# Minibinder design against a Sphingobacteriaceae glycosyltransferase

The target is a glycosyltransferase family 1 protein from Sphingobacteriaceae.

Target sequence: MDQRYKIFTWPFNQQYLFELAQGDFDIYIPEGQNSSFQQQFSSQKNVIETNEAAIKDLSLDCILFQDEYSYKTAQYEVLSDQQRQLPKIYLEHHPPKQHPTNAKHLVEDQDVQLVHVNHYNALMWDNNQLQVTVIENGVTTNTVNFTGEKASGVVVLEEFPADGRVTGRDIFMQVKEALLLEVVQIGKEDVTYQNLPEKLSQYRFLFCPDRYASPGFAVYLAMMTGMPVVGLATTDLPALISSEVSGFADSDLNYLICKMKVLLDNQQLAIQMGLEARKTALQRFNQNRFLKDWKQMLENTIASKPLLIKI

Starting binder: AMALIRGMVSGNPVDPDALAALDLKDQLKVFRIYMRRQGYDYEEDGDDDDPELIAQLREFQAWLRN

All structures and binding changes described here are computational predictions, not measurements.

## Helices 1 and 3 around the target's Y69

The first trial swaps M to E at position 2, in helix 1, and predicted affinity is essentially unchanged. Methionine only grazes the target's Y69 and glutamate finds no lasting partner, so the position appears to contribute little. The starting binder remains the parent sequence, on which the next swaps are made.

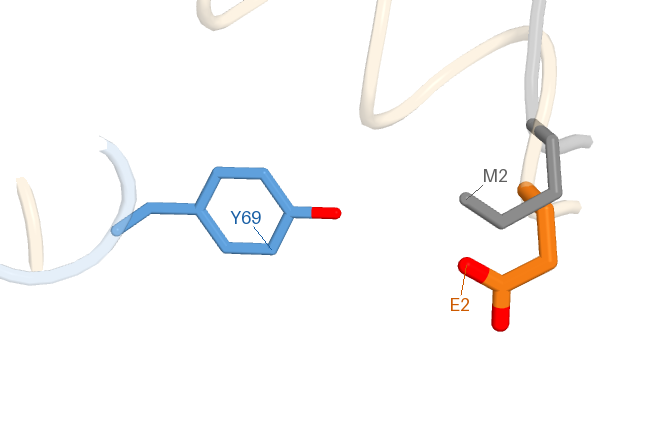
M to E at position 2 beside the target's Y69, with the old side chain gray, the new one orange and target residues blue. Dashes in these pictures mark polar contacts in a single prediction; the text counts only contacts that most of the models share.

Two swaps in helix 3, I to F at position 33 and Q to M at position 38, give a predicted gain. F33 still rests against the target's Y69, which may suit an aromatic partner. M38 keeps its backbone hydrogen bonds to the target's H94 and K97 and adds packing against E159. Nearby, binder R37 trades a hydrogen bond with the target's H94 for one with P11, while binder I5 and R6 lose contacts with the target's Y69 and E77, respectively. Neither swap can be credited alone, and both enter the parent sequence.

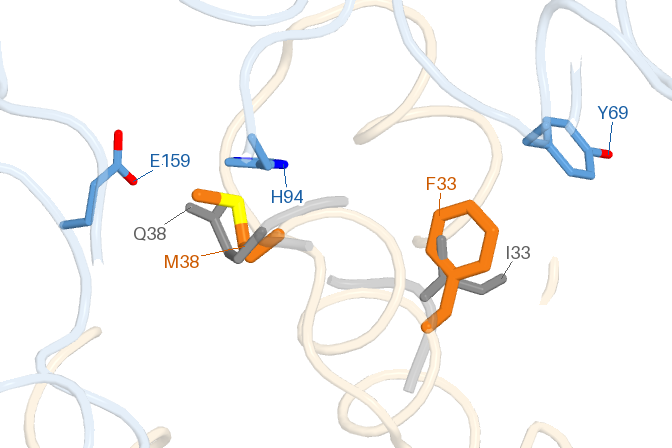
Q to M at position 38 and I to F at position 33, with the target's Y69, H94 and E159.

The next trial combines V to M at position 9, Y to N at position 40, Q to H at position 56 and N to Q at position 66, leaving predicted affinity about level. M9 extends its reach to the target's S70, H56 engages the target's F160 and A162, and Q66 hydrogen-bonds to the target's Q185. However, the small N40 gives up tyrosine's broad packing against the target's K97, A162, D163 and V166. Gains and losses may cancel, and the swaps are not kept.

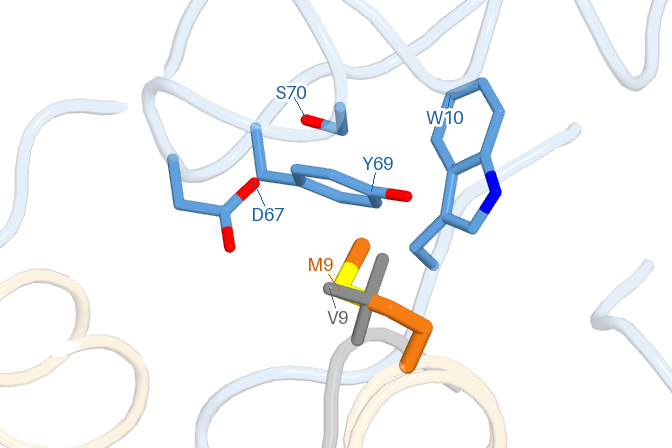
V to M at position 9, with the target's W10, D67, Y69 and S70.

## From the end of helix 3 into helix 4

With R to Q at position 37, Y to V at position 40, D to T at position 41 and F to V at position 60, predicted affinity falls sharply. The variant cannot be placed reliably, so its contacts are unknown. In the parent sequence, which stays, R37 forms a salt bridge with the target's D67, D41 lies against the target's Q98, and F60 meets the target's F160. Removing that positive charge along with two aromatic rings plausibly strips away too much.

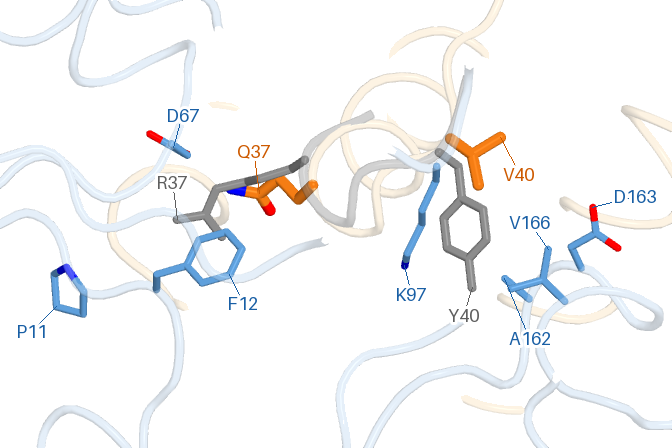
R to Q at position 37 and Y to V at position 40, overlaid on the parent's pose near the target's F12, D67, K97 and V166.

Swapping G to K at position 39 and W to N at position 63 brings a large predicted loss, again without a dependable pose, and both are dropped. W63 in helix 4 spans the target's E159, F160, P161 and Q185, a surface asparagine is probably too small to cover. Lysine could also strain the glycine loop or repel the target's nearby K97.

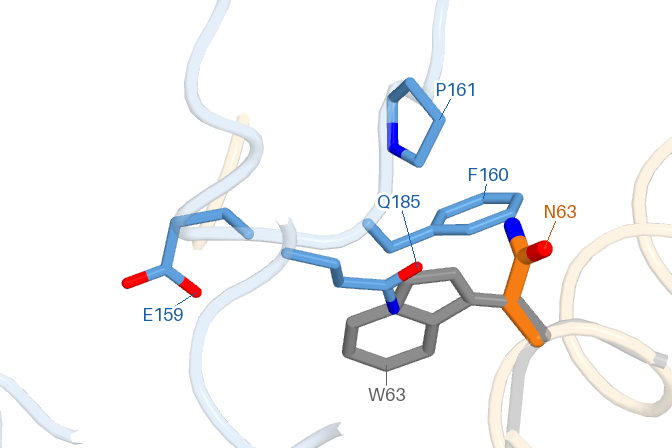
W to N at position 63, overlaid on the parent's pose with the target's E159, F160, P161 and Q185.

## The tip of helix 1

With S to R at position 10, the design is expected to be a stronger binder. Serine sits against the target's P30 and bonds through its backbone to Q33, whereas arginine reaches the target's E52 to form a salt bridge. This lone swap suggests that a long, positive side chain suits the acidic site. R10 joins the parent sequence.

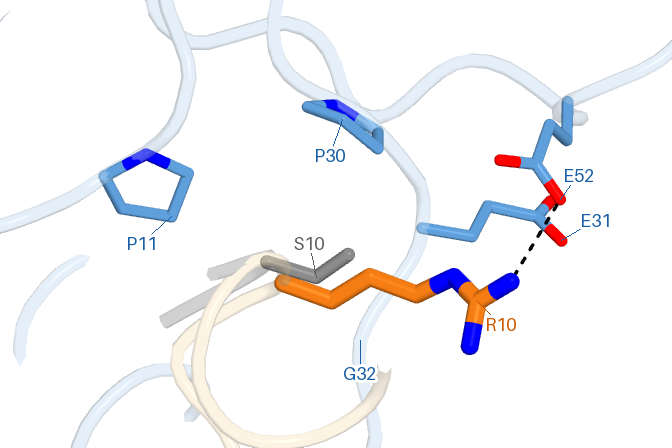
S to R at position 10, with the target's P30, E31, G32 and E52.

## Helices 3 and 4, from the target's D67 to F160

A large predicted loss follows F to L at position 33, M to E at position 38, D to T at position 41 and E to I at position 59. No trustworthy pose emerges, so explanations are tentative. Isoleucine cannot reproduce the salt bridge from binder E59 to the target's R169, and E38 may bring negative charge too near the target's E159. The parent sequence stands.

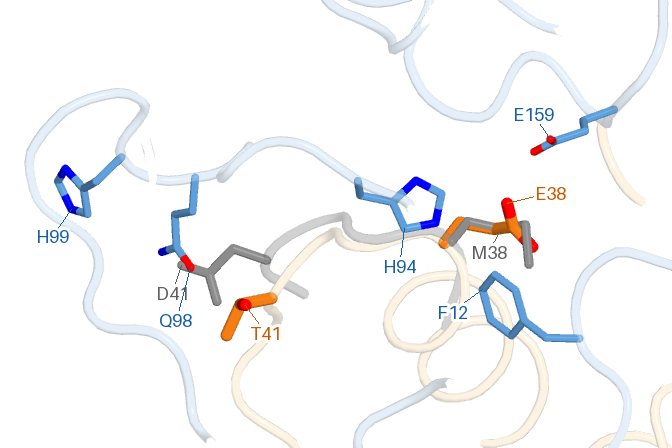
M to E at position 38 and D to T at position 41, with the target's F12, H94, Q98 and E159.

R to K at position 37 lowers predicted affinity and is not kept. Lysine retains the salt bridge to the target's D67 and packing against F12, but loses the hydrogen bond to P11's backbone and the packing against D67. Binder Y40 also loses touch with the target's V166. Charge alone seems insufficient: arginine's flat guanidinium group can donate hydrogen bonds across a wider span.

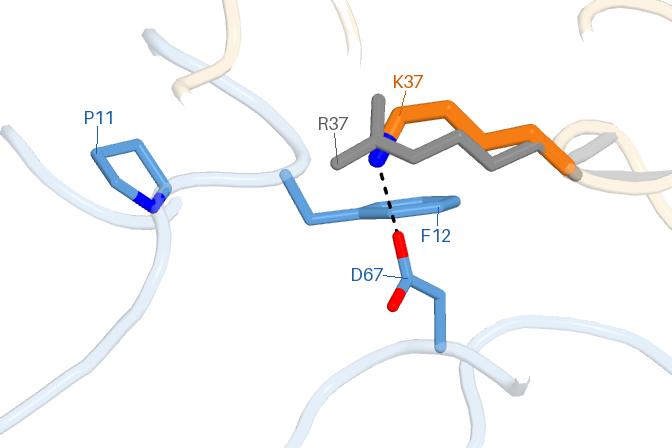
R to K at position 37, with the target's P11, F12 and D67.

A variant with R to S at position 10, F to L at position 33, M to F at position 38 and R to A at position 65 is expected to be a much weaker binder and is discarded. Serine forfeits the salt bridge to the target's E52, probably part of the cost given the earlier single swap. The other contacts explain little: L33 still meets the target's Y69, F38 fits against the target's F12, H94 and E159, and binder R65 has little contact to lose.

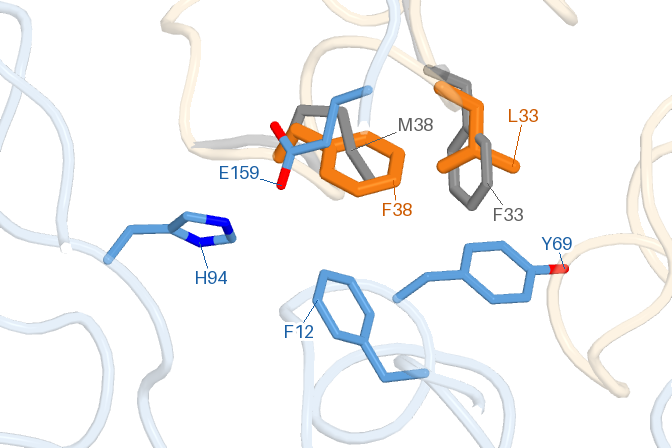
M to F at position 38 and F to L at position 33, with the target's F12, Y69, H94 and E159.

F to Y at position 60 gives a predicted loss, so phenylalanine stays. Both rings lie against the target's F160, and the contacts do not explain the difference. The added hydroxyl may be poorly accommodated in a nonpolar spot.

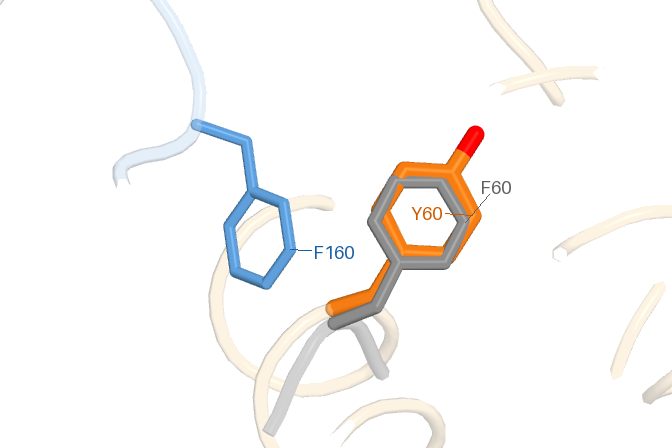
F to Y at position 60, with the target's F160.

After M to E at position 2, Y to Q at position 34, R to A at position 36 and M to Q at position 38, predicted affinity rises. E2, Q34 and A36 make no persistent contact, giving up Y34's packing against the target's F160 and R36's salt bridge to the target's E68. The restored Q38 leaves the target's F12 and H94 but meets E159 and hydrogen-bonds to F160's backbone, something an amide can do and methionine's side chain cannot. Binder R10 also gains contact with the target's E31. The new bond may help, though no swap is isolated. All four enter the parent sequence.

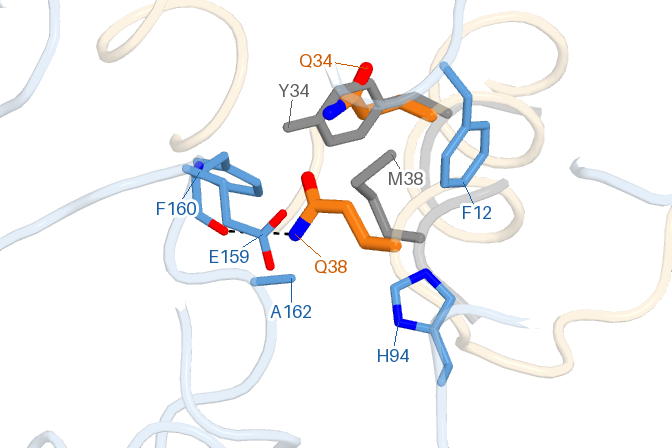
M to Q at position 38 and Y to Q at position 34, with the target's F12, H94, E159 and F160.

## The loop after helix 1

With N to A at position 12, the design is expected to be a weaker binder. Asparagine nestles against the target's G32 and Q33 and hydrogen-bonds to the latter's backbone, while alanine merely brushes G32. Binder R10 also shifts from the target's E31 to P30. The amide probably helps hold the two loops together, and N12 stays.

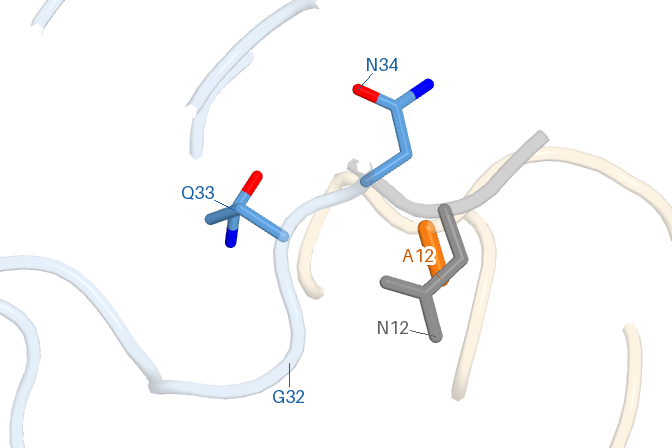
N to A at position 12, with the target's G32, Q33 and N34.

## The salt bridges and the cluster around the target's F160

Pairing M to R at position 35 with R to Q at position 37 makes predicted affinity fall steeply. R35 loses methionine's packing against the target's F160 and only skims A162. Q37 reduces the salt bridge with the target's D67 to a hydrogen bond and loses the bond to P11. Either swap could be costly, and neither is kept.

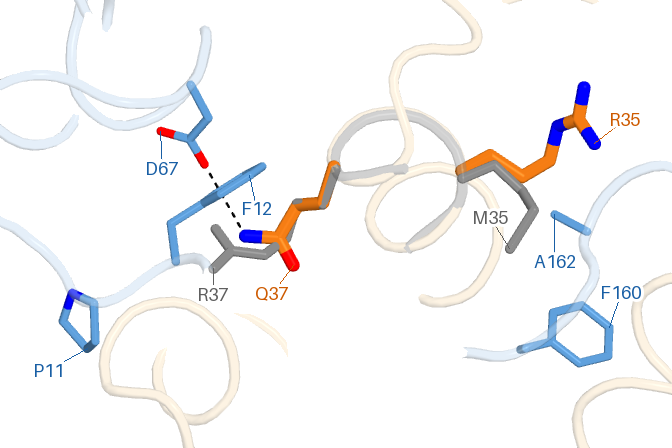
R to Q at position 37 and M to R at position 35, with the target's P11, D67, F160 and A162.

Together, F to W at position 31, E to M at position 59, F to L at position 60 and W to R at position 63 produce a large predicted loss, with no reliable pose. All four original residues touch the target's F160, and binder E59 also pairs with the target's R169. The swaps likely disrupt both shape and charge complementarity, and the parent sequence is retained.

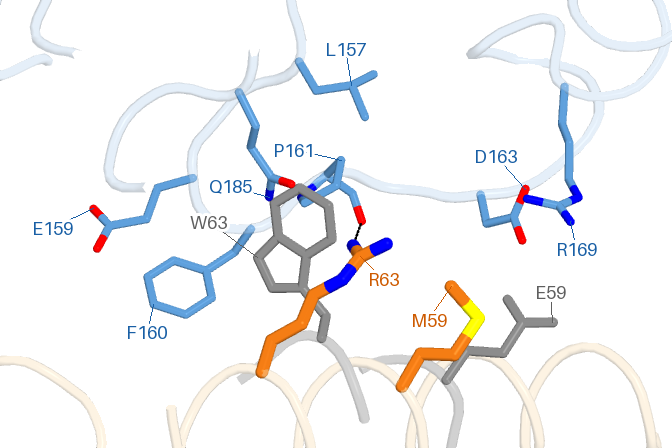
W to R at position 63 and E to M at position 59, with the target's L157, F160, P161 and R169.

## What the target wants from a binder

The best design differs from the start by E2, R10, F33, Q34 and A36. Its interface is confidently modelled, and it is expected to be a much stronger binder than the starting design.

Final binder: AEALIRGMVRGNPVDPDALAALDLKDQLKVFRFQMARQGYDYEEDGDDDDPELIAQLREFQAWLRN

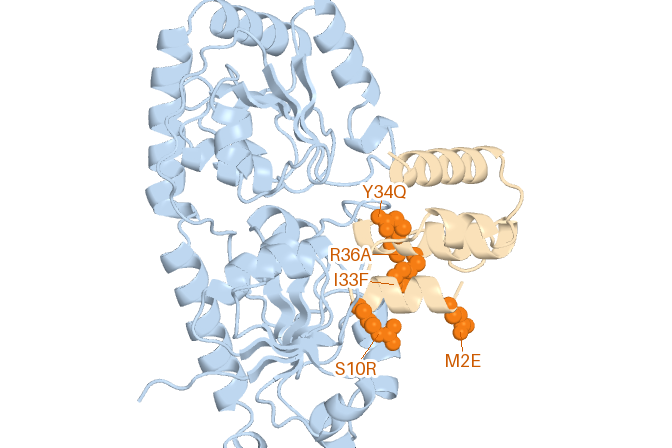
The final complex, with the target pale blue, the binder pale orange and side chains that differ from the start as orange spheres.

The predictions most directly favor arginine at binder position 10 for the target's E52, arginine at 37 for D67 and P11's backbone, asparagine at 12 for Q33's backbone, and phenylalanine at 60 for F160. Each is supported by a single swap.

Contacts and combined swaps give less certain support to binder F31, M35 and W63 as a nonpolar surround for the target's F160, with an acid at binder position 59 facing the target's R169. They also point to binder V9 and F33 against the target's Y69, and to a hydrogen-bonding glutamine at binder position 38 and a broad aromatic at 40. Binder positions 2, 34 and 36 appear able to do without target contacts.

The predictions argue against even conservative substitutes such as lysine at 37 or tyrosine at 60, and against trimming N12 to alanine. Polar or charged replacements for M35 or W63 also look risky, though they appear only alongside other swaps.